The target is AcaC.

Target sequence: MTDQQDTTDSTDPSGSSDASGSVPRDTVSIPAEIELPDLLDFYERQTPEHTQIHEFYENLDDGRLTTTRCRDCGETHYPPRIVCPECTGDDLEYVDLPHEGELFAFSESRGGTPLGYHDTSPFVVAIVDLGAVKLSARIDDARYDDLEIGDPVSLKIVDIDDGTGRERVFYRFVPRGETQ

Starting binder sequence: GDDDDEEYEAIIYFYDDDDDDDDDPFFDPRPRARAKNLSALIRLIIFFLYRYILFSKRVEVEIRRRNN

Predicted starting complex, target first:
């Protein structure tokens, strides 16, 4: 029995890390003519027919940030893998990651991708330390000048609406501001 | 302690080999990065450089240890 039955509880945040059922969620709209062939092409391959890590995206859509851990050697890696990079075993399991972490590194990215479309707003890309793993993430709701190494951040889910009717999901982090 | 909260920062300068005077909107002269250790800073810088190498032949990176 998984613990999903506790997730959809009625909970307003009380200023602490939230249960996964209350993970903030936004929709990001992308004009359909913007097909970014780099990292974003990966979103078009979230179904089981196109990726062997579809469970990562399914878990994320359920509000759970997960990755894989090798059952043979115990190593946890991000991004999720189907073969353990340490011992080459293929017996991996999905495990939950914390939804809060700390800024380990961050950079200001100017708009525009090199492969097609210019984003006119700067944004922040960071390495977030979740303890067991570090992962790269866009940081929303923050300006570079307002951030410090060690600042707490928390998970946000984004739905990607590119006008094609495909439902794609991804993660970002935001400063763990209770907004006050 | 002194866990070496040594922070590093970088200022990244991108130069078009600028044969054209109009500013390419995606070129910004001052992307910046900060990191808890040098290897993390380098990982971010390499990610940035890959983006810009396709469009610019000249990149200068100024890295310094942040003095608190």
């Amino acid at each position: 029995m998984t613990d999903q039955q506790d997730t959809t509880d009625s909970t307003d945040p009380s200023g602490s890390s939230d249960a996964s059922g209350s993970v903030p969620r936004d929709t990001v709209s992308i004009p359909a003519e913007i097909e970014l062939p780099d990292l974003l092409d990966f979103y078009e391959r979230q179904t089981p027919e196109h990726t062997q890590i579809h469970e990562f995206y399914e878990n994320l859509d359920d509000g759970r940030l997960t990755t894989t851990r090798c059952r043979d050697c115990g190593e946890t890696h991000y991004p999720p893998r189907i073969v353990c990079p340490e011992c080459t075993g293929d017996d991996l399991e999905y495990v939950d990651l914390p939804h809060e972490g700390e800024l380990f590194a961050f950079s200001e990215s100017r708009g525009g991708t090199p492969l097609g479309y210019h984003d006119t707003s700067p944004f922040v890309v960071a390495i977030v330390d979740l303890g067991a793993v570090k992962l790269s993430a866009r940081i929303d709701d923050a300006r570079y000048d307002d951030l410090e190494i060690g600042d707490p951040v928390s998970l946000k889910i984004v739905d990607i609406d590119d006008g094609t009717g495909r439902e794609r999901v991804f993660y970002r982090f935001v400063p763990r501001g209770e907004t006050q | 302690g002194d866990d070496d909260d040594e922070e590093y920062e970088a200022i990244i300068y991108f130069y078009d080999d600028d044969d054209d005077d109009d500013d390419d909107p995606f070129f910004d002269p001052r992307p910046r990065a900060r990191a808890k250790n040098l290897s993390a800073l380098i990982r971010l810088i390499i990610f940035f450089l890959y983006r810009y190498i396709l469009f610019s032949k000249r990149v200068e990176v100024e890295i310094r240890r942040r003095n608190n």

All structures and binding changes described here are computed predictions rather than laboratory measurements.

## Round 1: E7P/N37A

The predicted interface of E7P/N37A is worse than that of the reference, which is the best design so far and at this point the starting binder. Both substitutions remove polar side chains from binder loops. Neither design settles into a reliable pose, so contacts cannot explain the result.

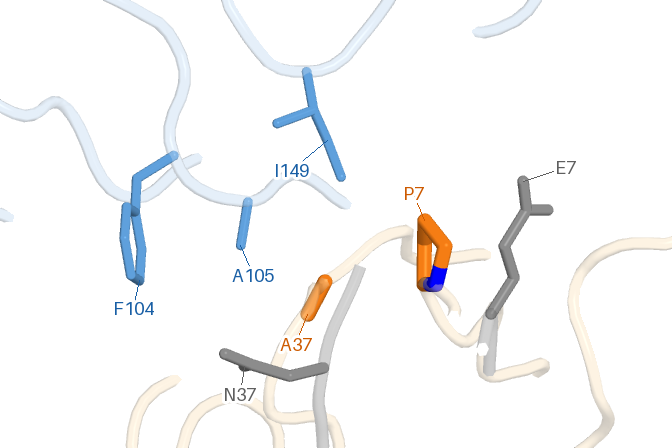
E7P/N37A near target F104, A105 and I149, with the old binder overlaid on the new pose, old side chains in gray, new ones in orange and target residues in blue. Throughout, dashed lines are the polar contacts of just the one model drawn; the discussion ignores those that don't recur across predictions.

## Round 2: R30D/L44M

The R30D/L44M variant is predicted to be a weaker binder than the reference. R30D reverses a charge on the binder's second strand, and L44M puts a more flexible hydrophobic residue in its first helix. The pose remains too uncertain to interpret.

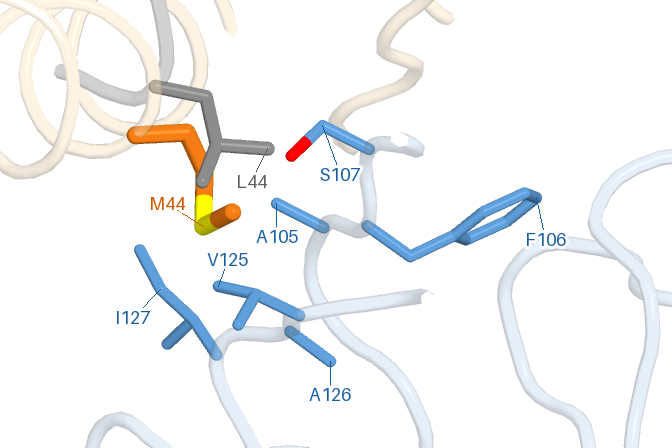
L44M beside target A105, F106, S107, V125, A126 and I127.

## Round 3: P31V/R34A

With P31V/R34A in place, the binder is expected to hold the target more loosely. Within the second strand, valine frees the backbone from proline's ring, while alanine removes a long, positive side chain. There are still no dependable contacts to tell their effects apart.

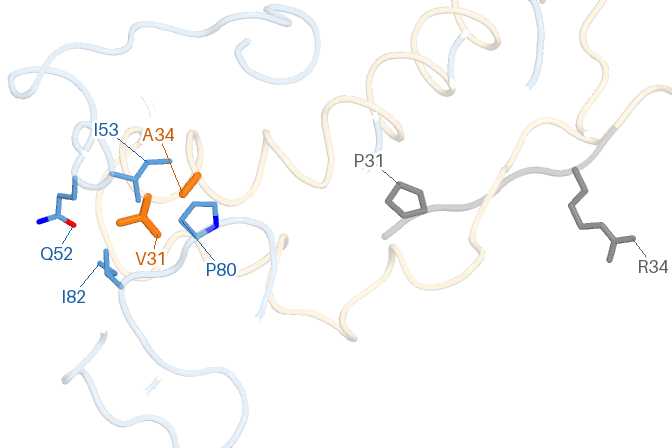
P31V/R34A near target Q52, I53, P80 and I82, with the old binder overlaid on the new pose.

## Round 4: E7A/A35V

For E7A/A35V, the modelled interface is poorer than the reference's. The pair removes a negative charge from a loop and adds a branched side chain to the second strand. No reliable pose emerges to explain the decline, and the starting binder remains the reference.

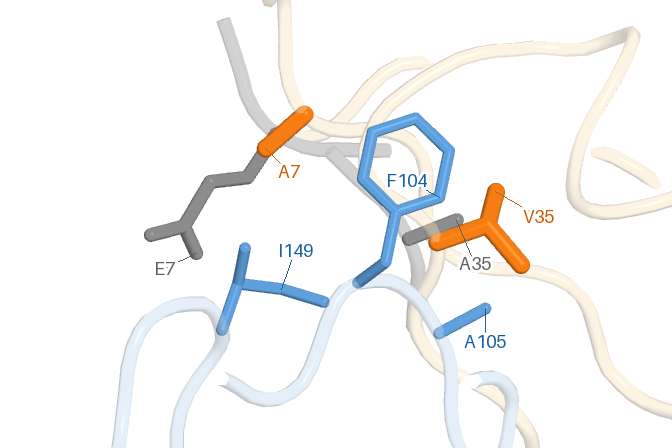
E7A/A35V near target F104, A105 and I149.

## Round 5: F26E/P29K

The F26E/P29K variant is a stronger predicted binder and becomes the reference. Contacts can now be read: binder K29, in the second strand, brushes target R110 and G111, while binder E26, in the preceding loop, has no lasting contact. So little touching hardly explains the gain. Removing a proline may help the strand lie along the target, or glutamate may suit an exposed loop better than phenylalanine, but neither substitution is tested alone.

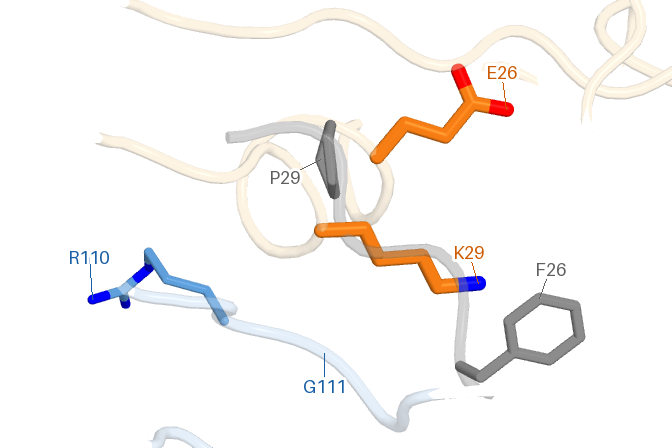
F26E/P29K with target R110 and G111, the old binder overlaid on the new pose.

## Round 6: P31V/R43E

Once P31V/R43E is introduced, the binder is predicted to bind much more tightly, and this design becomes the reference. In the strand, binder P31 only grazes target E108, whereas V31 packs against target S109. In the helix, binder E43 keeps the arginine's contact with target I127 and adds a hydrogen bond to target S136.

Binder R30 also gains a salt bridge to target E108 and a backbone hydrogen bond with target R110, despite approaching that residue's positive charge. Binder E7 is no longer close to the like-charged target E148. Binder L44 and F55 give up contacts with target S107 and P114, respectively.

Valine favors an extended backbone, so it plausibly improves strand pairing. However, P31V is also part of the weaker round 3 variant, so its value may depend on its company, and the credit here belongs to the pair.

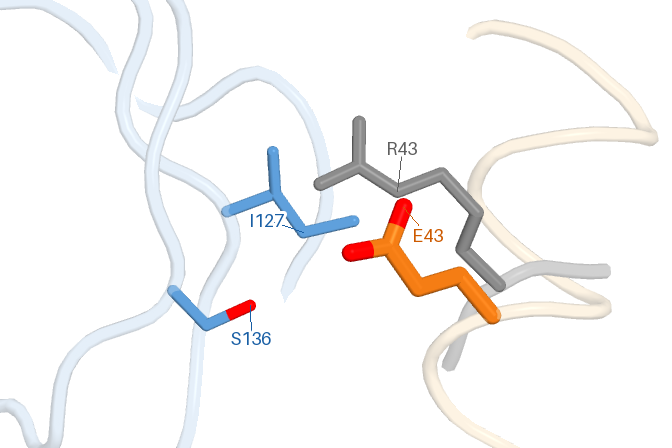
R43E beside target I127 and S136.

## Round 7: K36R/R51F

The computed interface of K36R/R51F is far worse than the reference's. In the reference, binder K36, just past the strand, pairs its backbone with target F104 and packs against target F104 and I149. Binder R51, in the helix, rests on target L39. Although phenylalanine might seem a natural partner for leucine, the variant has no reliable pose, and this round cannot show which substitution is responsible.

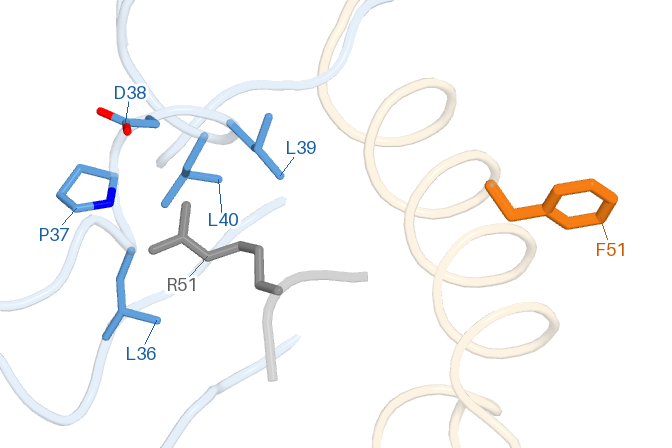
R51F near target L36 through L40, with the variant overlaid on the earlier design's pose.

## Round 8: D3Y/F48Q

The D3Y/F48Q variant is predicted to be a much weaker binder. Binder loop position 3 has no steady target contact before or after, which points to the helix substitution. Binder F48 covers target S107, S109, F123 and V125. Q48 hydrogen-bonds to S107 and still touches V125, but leaves S109 and F123. Binder L44 picks up target S107, and binder F47 loses target L40. A new hydrogen bond appears to be poor compensation for aromatic packing.

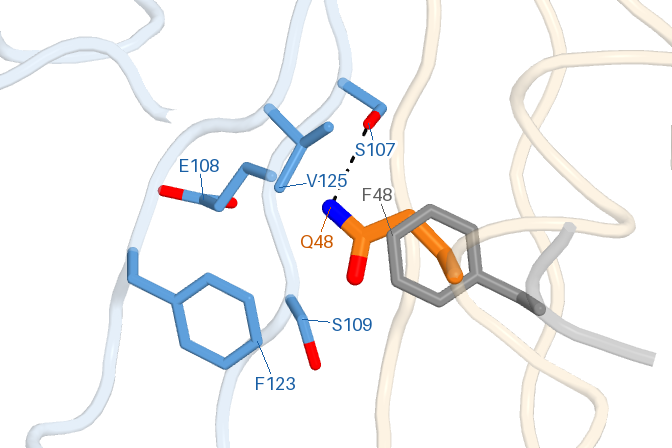
F48Q beside target S107, E108, S109, F123 and V125.

## Round 9: R34K/K36R

With R34K/K36R, the binder is expected to bind about as before, and the reference stays. Binder K34 retains arginine's backbone hydrogen bond with target F106 and its packing on target F106 and Y144, but drops the salt bridge to target E148. Binder R36 reproduces the lysine's contacts.

Both residues offer a long aliphatic stem, which may matter more here than the charged tip. The tolerance of K36R casts suspicion on R51F in round 7. Binder F47 again loses target L40, so that contact alone seems dispensable.

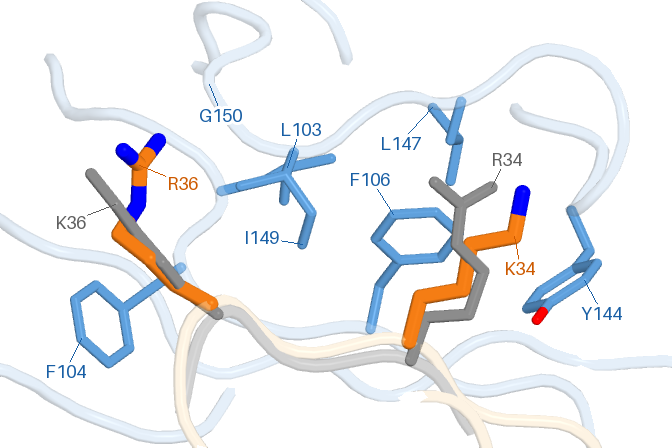
R34K/K36R among target F104, F106, Y144 and I149.

## Round 10: L44F/F48H

The predicted interface for L44F/F48H falls far below the reference's. Binder L44 sits in the helix against target A105, F106, V125 and I127, and F44 extends that footprint to S107 and A126. Binder H48 touches and hydrogen-bonds to target S107 but abandons S109, F123 and V125. Binder Y52 also loses its hydrogen bond to target S109. As in round 8, a polar residue at 48 uncovers hydrophobic surface, though crowding by F44 may contribute too.

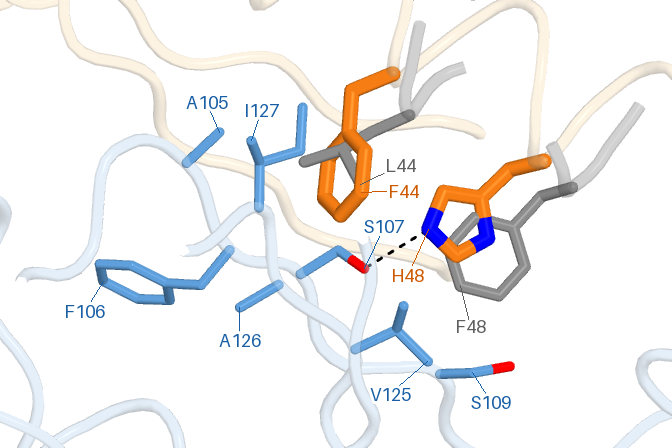
L44F/F48H against target A105, F106, S107, S109, V125 and I127.

## Round 11: R30H/L44E

The R30H/L44E variant is a weaker binder in the prediction. Binder H30 keeps the backbone bond with target R110 and packs against it without the like-charge pairing, but loses the salt bridge to target E108. Binder E44 stays on target A105 and F106 and hydrogen-bonds to S107, while leaving V125 and I127. Binder F47 loses target L40. Both the missing salt bridge and a carboxylate beside a hydrophobic patch are plausible costs.

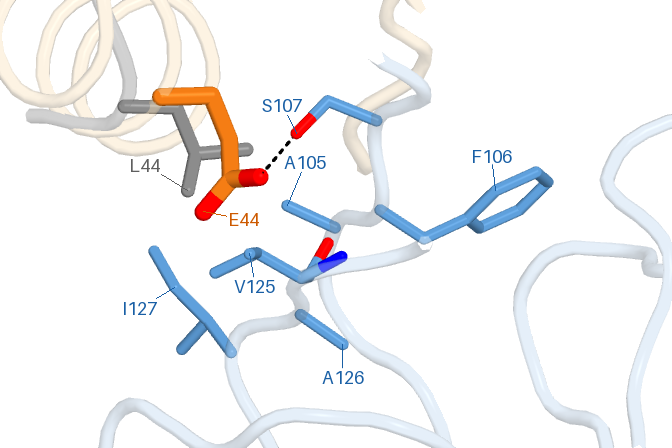
L44E beside target A105, F106, S107, V125 and I127.

## Round 12: F27Y/A33P

Once F27Y/A33P is made, modelled binding is much looser. Binder loop position 27 has no stable target contact either way, and P33 touches target S107 just as alanine does. The differences lie elsewhere: binder R30 loses its salt bridge to target E108, F47 loses target L40 and F48 loses target F123. Binder E7 again nears the like-charged target E148. New contacts from binder R32 to target Y144 and from binder R51 to target P114 do not make up for this. A mid-strand proline probably distorts the backbone and unsettles the wider fit.

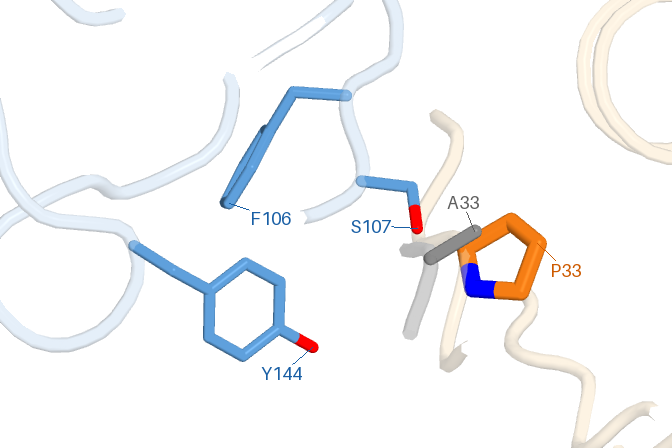
A33P near target F106, S107 and Y144.

## Round 13: A40K/L44S

For A40K/L44S, the computed interface is far poorer than the reference's. In the helix, binder K40 keeps alanine's contact with target F104 and reaches target I127. Binder S44 trades all of leucine's packing for a backbone hydrogen bond with target S107. Binder F47 moves from target L40 to F123, while binder R32 and Y52 gain packing on target E108 and S109, respectively. Serine is probably too small and polar to fill the space leucine leaves, though K40 may add a cost.

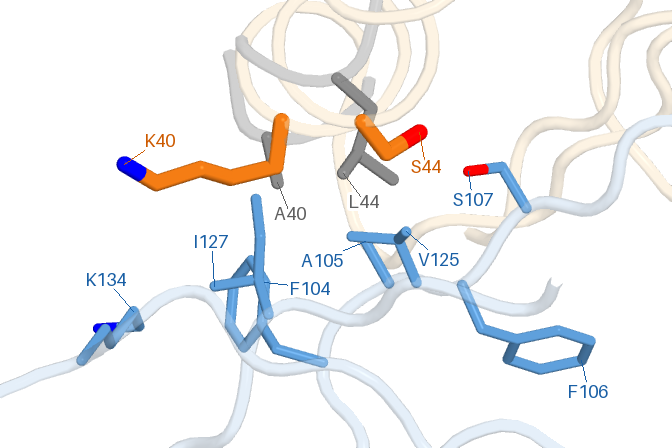
A40K/L44S near target F104, A105, F106, S107, V125 and I127.

## Round 14: D16Y/R51V

The D16Y/R51V variant is predicted to be a far weaker binder, and it has no reliable pose. In the reference, binder D16 lies in a loop without lasting target contact, while R51 touches target L39. As in round 7, the pose dissolves when a hydrophobic residue replaces R51. This suggests the arginine matters, although its modest contact does not explain so large an effect.

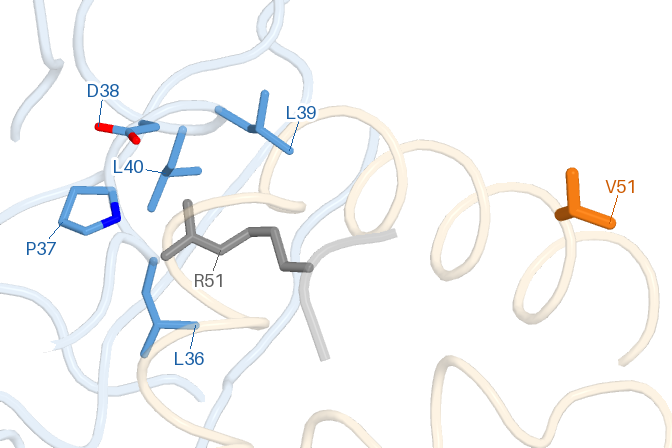
R51V near target L36 through L40, with the variant overlaid on the earlier design's pose.

## Round 15: R34N/R51K

With R34N/R51K in place, the binder is expected to bind much more loosely, and its pose shifts. Binder N34 still touches target F106 and now hydrogen-bonds to Y144. It loses the backbone bond with F106, the packing on Y144 and the salt bridge to E148. Binder K51 contacts target F42 instead of L39, and binder F47 loses target L40. Given that lysine is tolerated at 34, asparagine may simply be too short. Alternatively, positive charge alone may not be enough at 51.

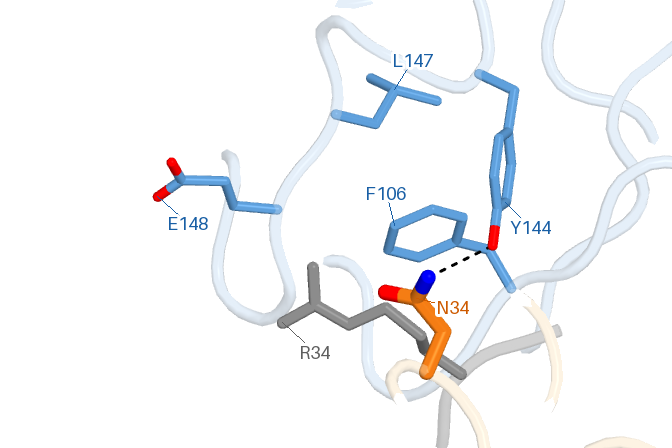
R34N beside target F106, Y144, L147 and E148.

## Round 16: A35V/F48W

The modelled interface of A35V/F48W is worse than the reference's. Binder V35 touches target A105, as alanine does. Binder W48 keeps target S109, F123 and V125, reaches E108 and hydrogen-bonds to S107. Binder R51 gains target F42, but binder R30 draws away from the charges of target E108 and R110, and F47 loses target L40.

Extra bulk at either position may nudge the binder out of place. The decline is smaller than in the variants with glutamine or histidine at 48, consistent with the value of covering target F123.

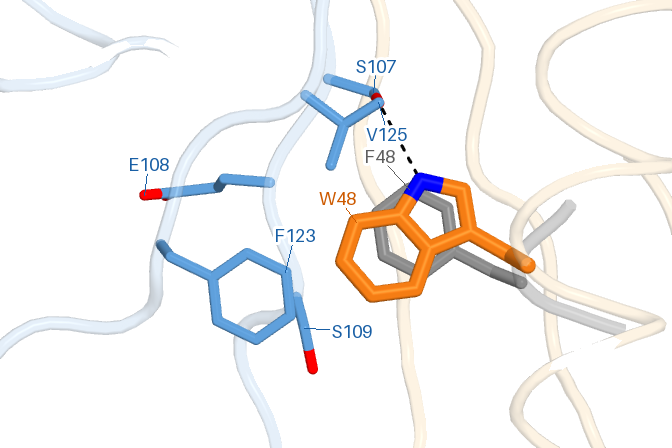
F48W beside target S107, E108, S109, F123 and V125.

## Round 17: V31I/L44S

The V31I/L44S variant is a much weaker predicted binder than the reference. Binder I31 only skims target E108, losing valine's packing on S109. Binder S44 again exchanges its hydrophobic contacts for a backbone hydrogen bond with target S107, and binder F47 loses target L40. L44S now accompanies a large drop with two different partners, making it the likelier cause.

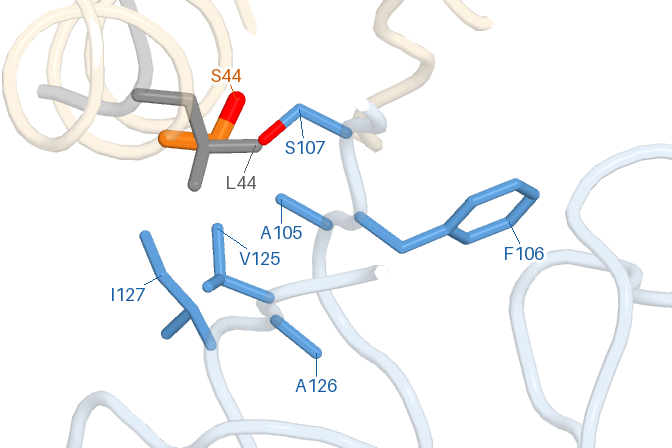
L44S beside target A105, F106, S107, V125 and I127.

## The resulting design

The best design is the round 6 reference, carrying F26E/P29K/P31V/R43E. It has a confidently modelled interface and is predicted to bind far better than the starting binder.

Final sequence: GDDDDEEYEAIIYFYDDDDDDDDDPEFDKRVRARAKNLSALIELIIFFLYRYILFSKRVEVEIRRRNN

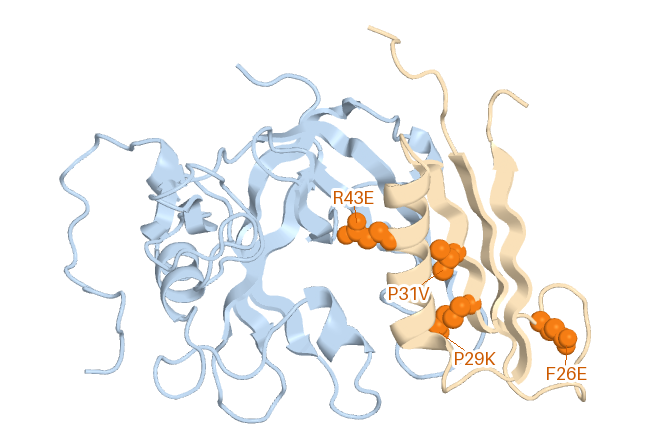
The whole final complex, with the target in pale blue, the binder in pale orange and side chains that differ from the start as orange spheres.

The predictions favor a binder that lays a strand along target residues 104 to 112, with backbone hydrogen bonds from binder D28, R30, R32, R34 and K36. Arginines at binder positions 30 and 32 meet target E108, and R32 also reaches target D145. Positions 34 and 36 suit long stems, either lysine or arginine, against target F106 and Y144 and against F104 and I149, respectively. Between these, the favored design has V31 and small alanines at 33 and 35.

The predictions also favor a helix that covers target F123, V125 and I127, chiefly through binder L44, F47 and F48. Around this hydrophobic core, binder E43 and Y52 hydrogen-bond to target S136 and S109, and binder R51 is best kept against target L39.

Because substitutions come in pairs, individual preferences remain inferences. Taken together, the predictions argue against proline in the pairing strand, a short side chain at 34, any tested replacement of R51, and extra bulk at 44 or 48. Above all, they disfavor trading hydrophobic packing at those two helix positions for a hydrogen bond to target S107.